# Shaping a minibinder for Streptomyces LldG

A tryptophan on a loop, with its broad indole ring, is the most distinctive residue of this binding site. The site also includes a threonine and a phenylalanine on a strand, and a pair of aspartates at the very end of the chain. The target is LldG, an L-lactate dehydrogenase complex protein from Streptomyces, and the binder is a 75-residue miniprotein.

Target sequence: MPESCQDDVVNASEQVGELLGSLLGPREVYVRSGVGSVADLPSEIHALARTAQEEWAAHADERIPEPSPTEVADALQVVDVGSSASLLASLATESLVWSGVMLQDQIHARQVAEQIVSRLGNEATWMTNLKLAPGPLKEVASSPVTRHTFDGVIAGANGDVFAVLLQVGDD

Starting binder: SEEEKEKEKKAEFLRQLKFYRKKFVSLIDPKIAKKYIDIAKESRGGKRLYSLSIDELKDVIKKYEEFVEKAKKIQ

Here is the predicted structure of the unmutated complex.
Amino acid sequence: MPESCQDDVVNASEQVGELLGSLLGPREVYVRSGVGSVADLPSEIHALARTAQEEWAAHADERIPEPSPTEVADALQVVDVGSSASLLASLATESLVWSGVMLQDQIHARQVAEQIVSRLGNEATWMTNLKLAPGPLKEVASSPVTRHTFDGVIAGANGDVFAVLLQVGDD
Amino acid sequence: SEEEKEKEKKAEFLRQLKFYRKKFVSLIDPKIAKKYIDIAKESRGGKRLYSLSIDELKDVIKKYEEFVEKAKKIQ
């Protein structure tokens, strides 16, 4: 019986991973999912930030360590679950670097974001590094979770499965 | 420590740089702003801003201030 519950968790994480994977394409967007809890989010964001740096390493002499998991945790704040799908869709589609630029199809991203949030459920904890205020996300200050000029992350976990989406950009 | 002081100082300069960047982009067509910012990036060898020294960051901030002044005159 415990092994059956473990298989369900693995299957759920794979389904979330497939949904997140459909948002890949823009070089600015990175995703990560798996089996884990809220406590794992800073480490999983740290790992994703490293992946993004490796893909953007046009300048191999950049030897700046990514923010530690502790620094990432300090940058995060909880987001109301009711706002999480909108923020996830916005980070997948709206450039943090260039106002008014869309990285990919917004209708698709919104549908995918709603499915991810639904699969994690209403008791999931969602977190972001953006200092949210009324208004457009692209004008929002943030606490860094990468060493890119701009970054925005949305991460959620329900105790079994986690999902992370990261947008980065440089000047 | 000296490392912590340098990190805080660099973060302060990066915040200042982002302020002027945001002001510049708000004053001019984003496509034109991109050309200016890309030229500035090319002039520093394509290096990411966080990789720059404090002195290099000061130079970029000065360029962004000049971009803002130029954009104001175009208006």

Every structure and outcome here is computed, and none is measured in an assay. Each step makes one substitution in the working design, meaning the best binder so far.

## Step 1: R48->T

Our model estimates that R48->T diminishes binding. From a binder loop, the arginine forms salt bridges with the target's E62 and D170 and a hydrogen bond to the backbone of its R147.

The threonine variant cannot be placed reliably on the target, so its contacts are unknown. A short, neutral side chain presumably cannot replace a long, positive one between these acids. R48 stays.

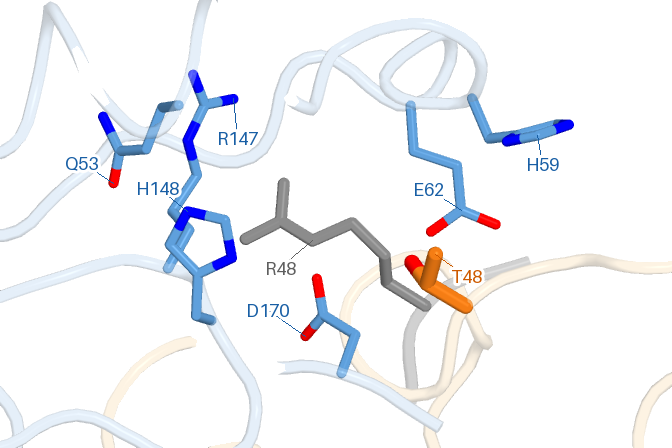
R48->T, with the old side chain in gray, the new one in orange, and target residues including E62, R147 and D170 in blue. Throughout, dashed lines are the polar contacts of just the one model drawn; only those that persist from model to model count as bonds in the text.

## Step 2: V25->Q

Taken alone, the V25->Q variant may well bind more tightly than the working design, according to the prediction. Valine, on helix 1, rests against the target's W98. Glutamine keeps that contact and also reaches target S99, hydrogen bonding to its backbone. A longer side chain with an amide tip seems to suit a loop whose backbone is open to partners.

The binder also shifts. Its L49 gains a backbone hydrogen bond to target D171 and its Y50 meets target T149, while its R21 and R44 lose interactions with D171. Q25 joins the working design.

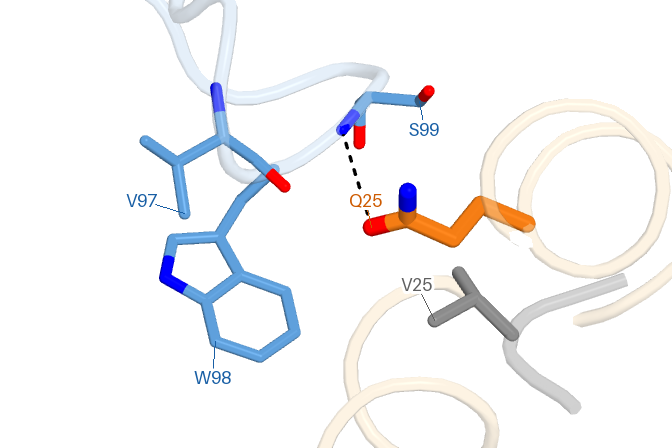
V25->Q beside target residues V97, W98 and S99.

## Step 3: L49->T

Per the model, L49->T probably impairs recognition of the target severely. This loop leucine lies against the target's T149, F150 and D171, with its backbone bonded to D171.

No dependable arrangement emerges for the variant. Threonine is shorter, more polar and branched close to the backbone, so it likely fails to fill the leucine's space. The working design keeps L49.

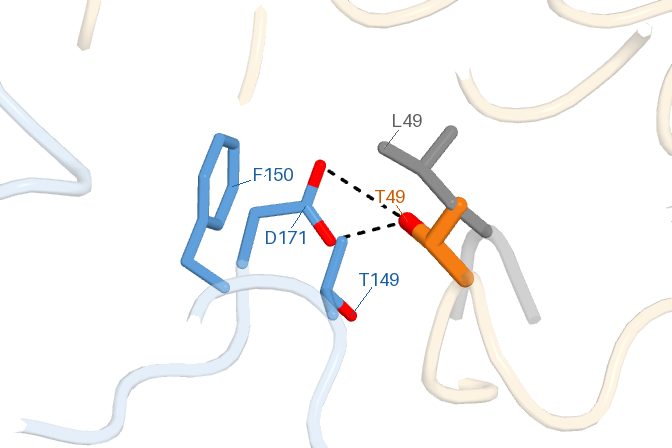
L49->T with the target's T149, F150 and D171.

## Step 4: F19->I

Our model estimates that F19->I sharply diminishes binding. The helix 1 phenylalanine leans on the target's hydrophobic L137 and V140. Isoleucine meets the acidic E139 instead, and binder K18 loses its contact with target T149.

The ring may provide a nonpolar reach that the smaller, branched side chain cannot match. F19 is retained.

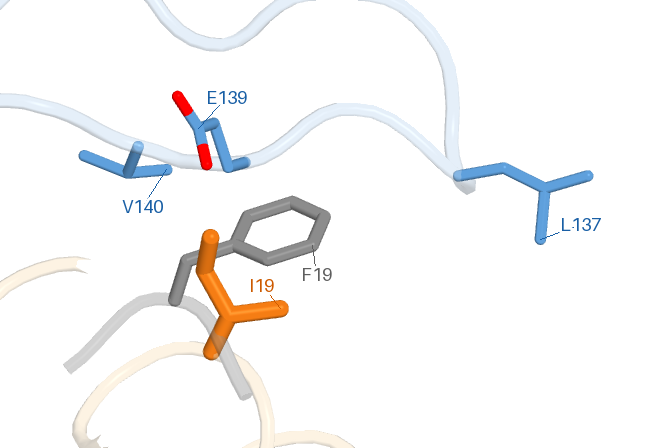
F19->I near target residues L137, E139 and V140.

## Step 5: R21->F

On its own, R21->F is predicted to give tighter binding than the working design. The arginine, on helix 1, hydrogen bonds to the backbone of target V97 and lies along W98 and F150. Phenylalanine gives up that bond and nestles among V97, W98, F150 and D171, mostly nonpolar company that plausibly favors a ring over a charge.

The binder resettles as well. Its K22 now bonds to the target backbone at L96 and V97, and its Q25 to the backbone at V97. Q25 sits less snugly against S99, and binder L49 loses its backbone bond to D171. F21 is carried forward.

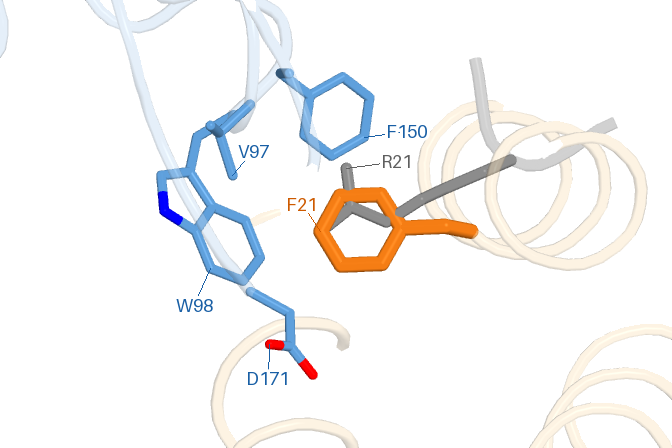
R21->F among the target's V97, W98, F150 and D171.

## Step 6: K34->T

Per the model, K34->T probably impairs recognition. Both side chains touch the target's W98 from helix 2, while elsewhere binder Y50 loses contact with target H148.

Lysine's flexible carbon chain may lie across the indole better than a stubby threonine does, though the contacts alone do not settle this. K34 stays.

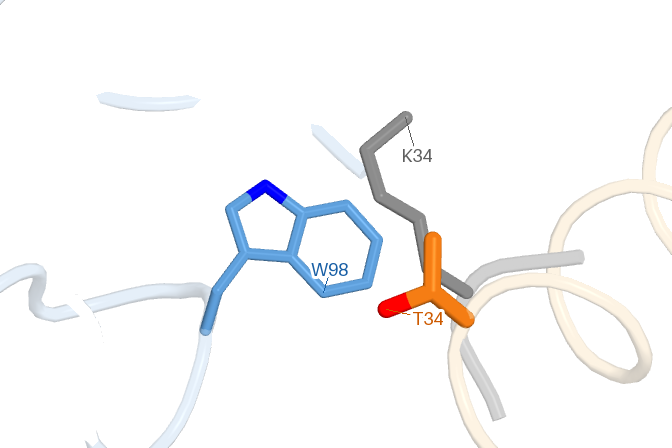
K34->T next to target W98.

## Step 7: S51->N

Our model estimates that S51->N leaves binding about the same. The loop serine only grazes the target's E62 and I64, and asparagine grazes just I64. Binder Q25 gains contact with target S99, while binder Y50 parts from target H148.

This position appears too peripheral for a swap between small polar residues to matter. The working design keeps S51.

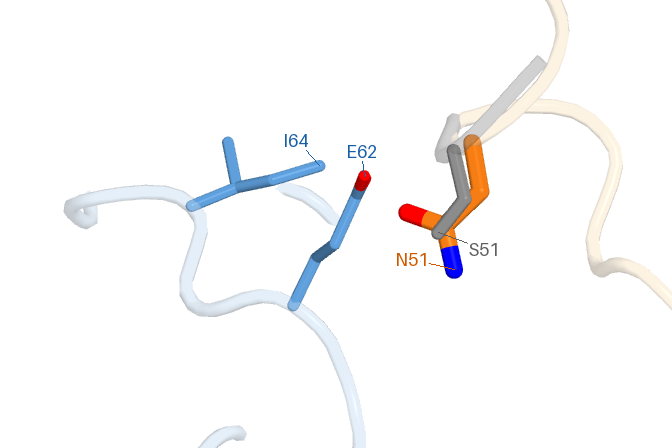
S51->N with target residues E62 and I64.

## Step 8: K34->Y

Taken alone, the K34->Y variant is expected to bind less tightly than the working design. Tyrosine preserves lysine's contact with target W98, adds one with V101 and hydrogen bonds to the backbone of S99.

These contacts do not explain the decline, a reminder that a busier interface need not be a better one. Lysine remains.

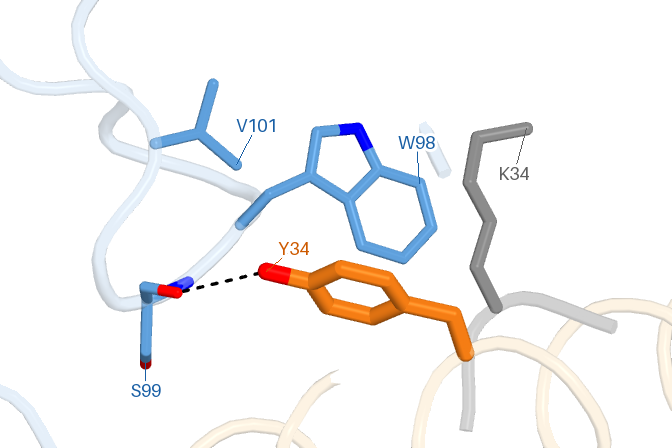
K34->Y beside the target's W98, S99 and V101.

## Step 9: F21->Y

Per the model, F21->Y probably impairs recognition a great deal. Tyrosine still meets the target's V97, F150 and D171, but loses phenylalanine's contact with W98. Along the helix, binder K18 comes away from target T149, and binder K22 and Q25 lose hydrogen bonds to target V97 and S99, respectively.

The only chemical difference is a hydroxyl. With arginine also faring worse than phenylalanine here, this spot seems to have little room for a polar tip. F21 stays.

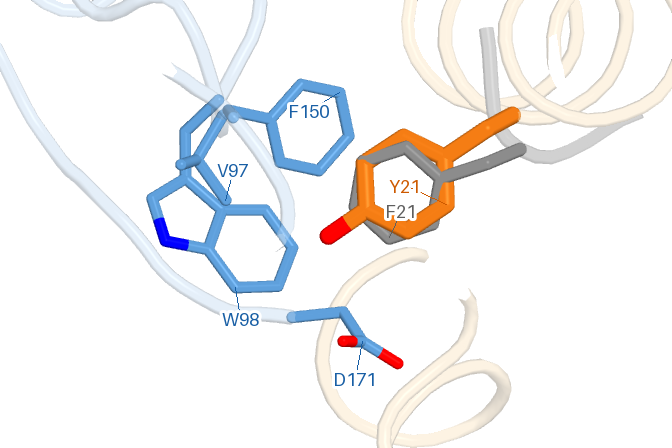
F21->Y with target residues V97, W98, F150 and D171.

## Step 10: S26->F

Our model estimates that S26->F makes little difference to binding. Neither residue at this helix 1 position holds a lasting contact with the target, so the ring presumably has nothing to grip.

Hydrogen bonds from binder K18 to the target's T149 backbone and from binder Q25 to target S99 disappear without evident cost. S26 is kept.

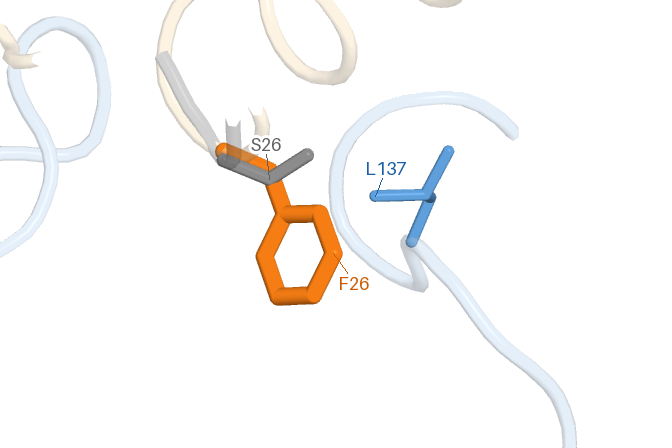
S26->F shown with target L137.

## Step 11: R15->L

By itself, R15->L is predicted to bind about as tightly as the working design. Neither arginine nor leucine engages the target consistently from this part of helix 1, which likely explains why removing a charge goes unnoticed. The substitution is not adopted.

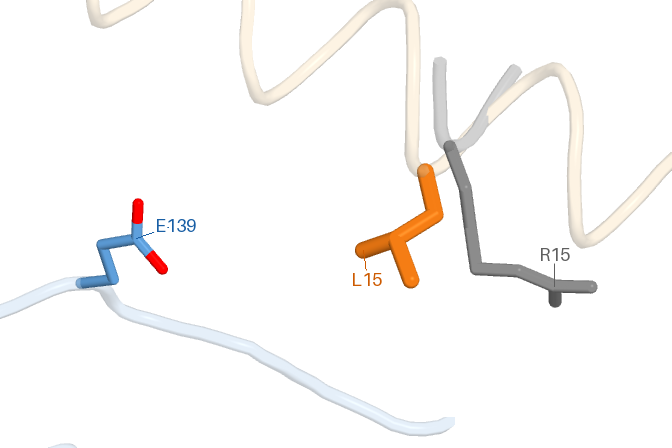
R15->L shown with target E139.

## Step 12: L17->F

Per the model, L17->F probably enhances recognition of the target. Leucine makes no persistent contact from this helix 1 position, whereas phenylalanine reaches the target's T149 and D171, which binder L49 also touches.

The larger ring seems to extend the packed surface, outweighing a lost contact between binder Y50 and target H148. F17 enters the working design.

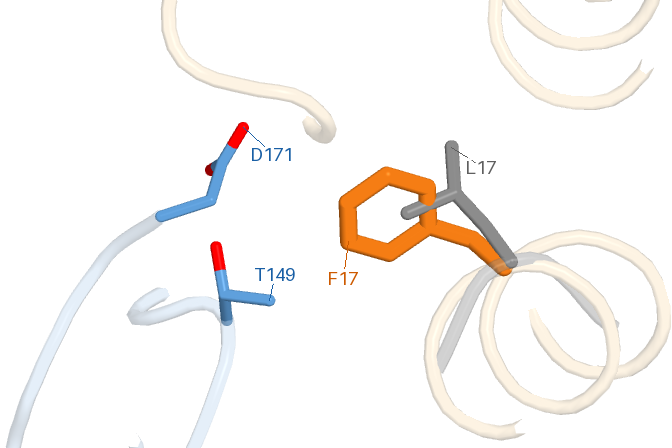
L17->F beside the target's T149 and D171.

## Step 13: K41->L

Our model estimates that K41->L leaves binding essentially unchanged. The helix 2 lysine only brushes the target's D170 and D171. Leucine brushes D171 alone, and binder L49 loses its contact with that residue.

A positive charge near acids looks useful, but this one is apparently too loosely engaged to contribute much. K41 remains.

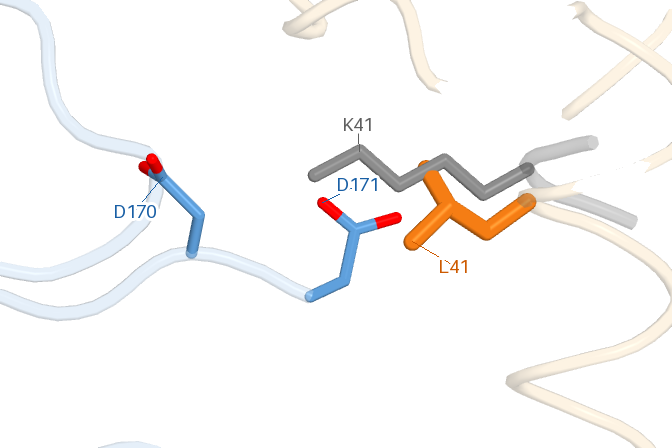
K41->L near target residues D170 and D171.

## Step 14: F17->Y

Taken alone, the F17->Y variant may well bind less tightly than the working design, the model suggests. Tyrosine stays against target D171 and hydrogen bonds to it, and binder K41 gains a bond to the D171 backbone. However, the ring's contact with target T149 is gone.

Of leucine, phenylalanine and tyrosine, only phenylalanine rests on T149, hinting that this packing is worth more than the added hydrogen bonds. F17 stays.

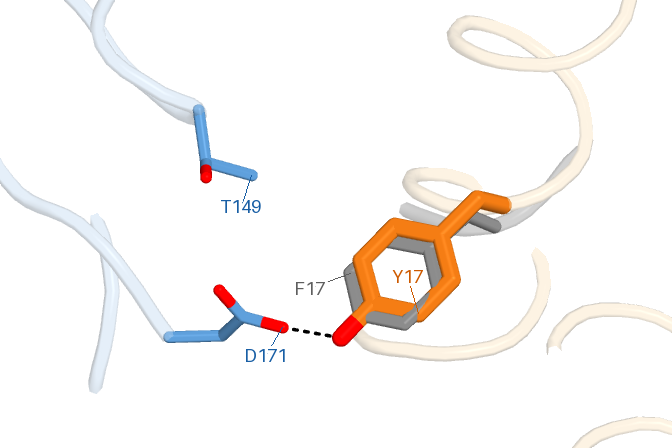
F17->Y with the target's T149 and D171.

## Step 15: K7->H

Per the model, K7->H probably leaves recognition intact. Early in helix 1, the lysine forms a salt bridge with target E71 but also sits close to the positive R147. Histidine merely skims R147.

Losing an attraction and a repulsion together may roughly cancel out. The working design keeps K7.

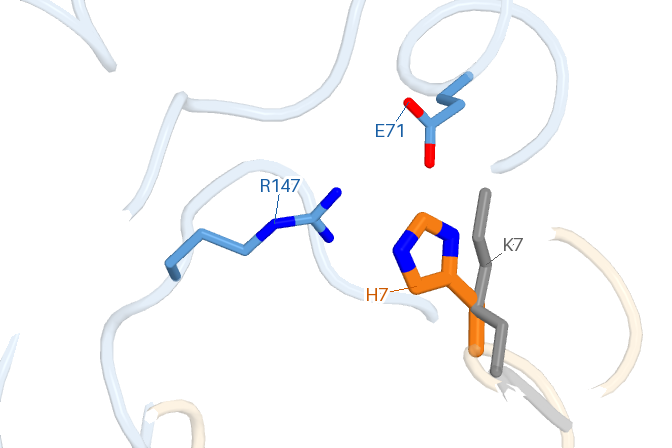
K7->H near target residues E71 and R147.

## Step 16: I37->L

Our model estimates that I37->L does not appreciably change binding. Both isomers sit against target W98 from helix 2. At target D171, binder K41 gains contact and a hydrogen bond to the backbone, while binder L49 slips away.

Either aliphatic shape seems adequate beside the indole. I37 is retained.

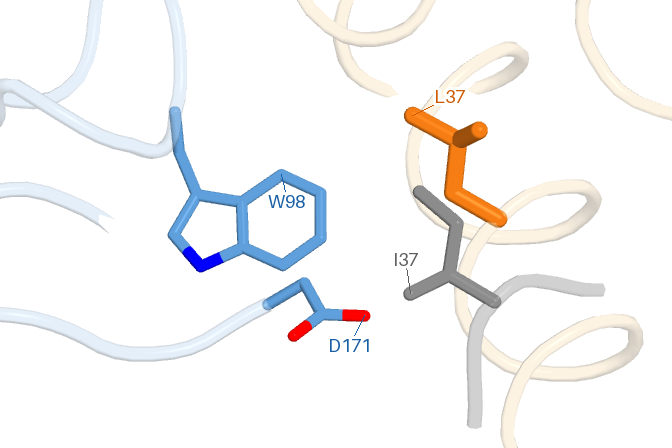
I37->L with the target's W98 and D171.

## Step 17: K18->L

On its own, K18->L is predicted to bind far less tightly than the working design. The helix 1 lysine lies across the target's T149 and F150, while leucine touches only F150. Neighboring binder F17 loses T149 too. New contacts from binder Q25 to target S99 and from binder K41 to target D171 do not compensate.

Uncovering T149 is a plausible cause, with lysine's length mattering more than leucine's greater hydrophobicity. K18 stays.

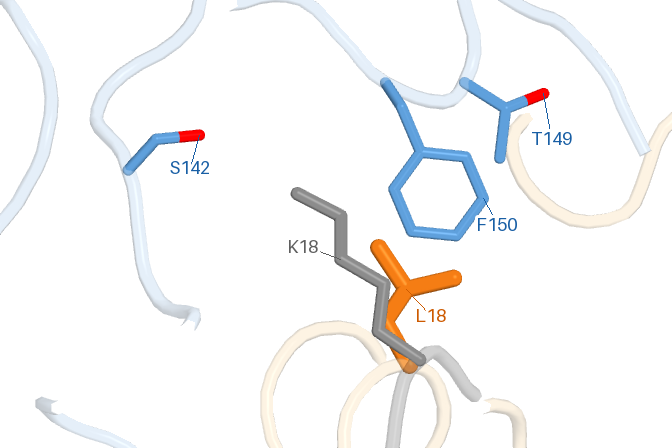
K18->L beside target residues S142, T149 and F150.

## The final design

The best design overall carries L17->F + R21->F + V25->Q, all on helix 1. It is predicted to bind far better than the starting binder, and its interface is modelled with confidence.

Final sequence: SEEEKEKEKKAEFLRQFKFYFKKFQSLIDPKIAKKYIDIAKESRGGKRLYSLSIDELKDVIKKYEEFVEKAKKIQ

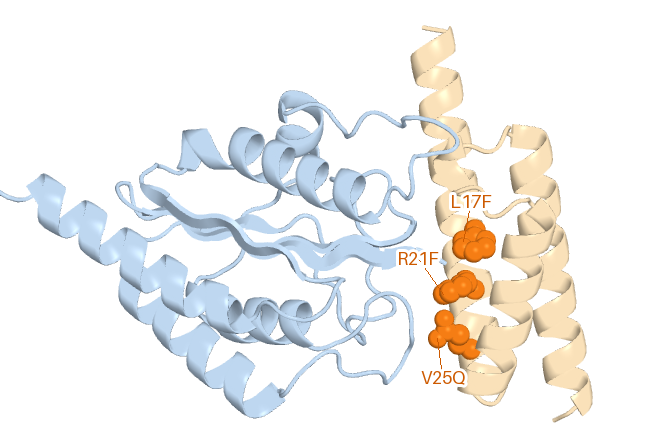
The final complex, with the target in pale blue, the binder in pale orange, and the side chains changed by L17->F + R21->F + V25->Q as orange spheres.

## What this target wants from a binder

The predictions favor close packing on two parts of the target: the loop at V97 and W98, and the strand at T149 and F150, together with nearby D171. Phenylalanine is the preferred residue among those tried at binder positions 17 and 21. A long lysine at 18 and a leucine at 49 help cover T149, and position 19 favors its aromatic ring over isoleucine. On helix 2, the binder flanks W98 with lysine at 34 and either isoleucine or leucine at 37.

Polar contacts surround this packing. The binder's Q25 and K22 supply hydrogen bond donors to the backbone of the tryptophan loop, while its R44 and R48 pair with the target's terminal aspartates. Of these, the steps directly support glutamine at 25 and arginine at 48. The substitutions tried at binder positions 7, 15, 26, 41 and 51 make little predicted difference.

The predictions argue against adding a hydroxyl at 17 or 21, shortening the side chains at 18, 19, 48 or 49, and replacing K34 with threonine or tyrosine. They also caution against trading established packing for an extra hydrogen bond, especially when the trade leaves the target's T149 less covered.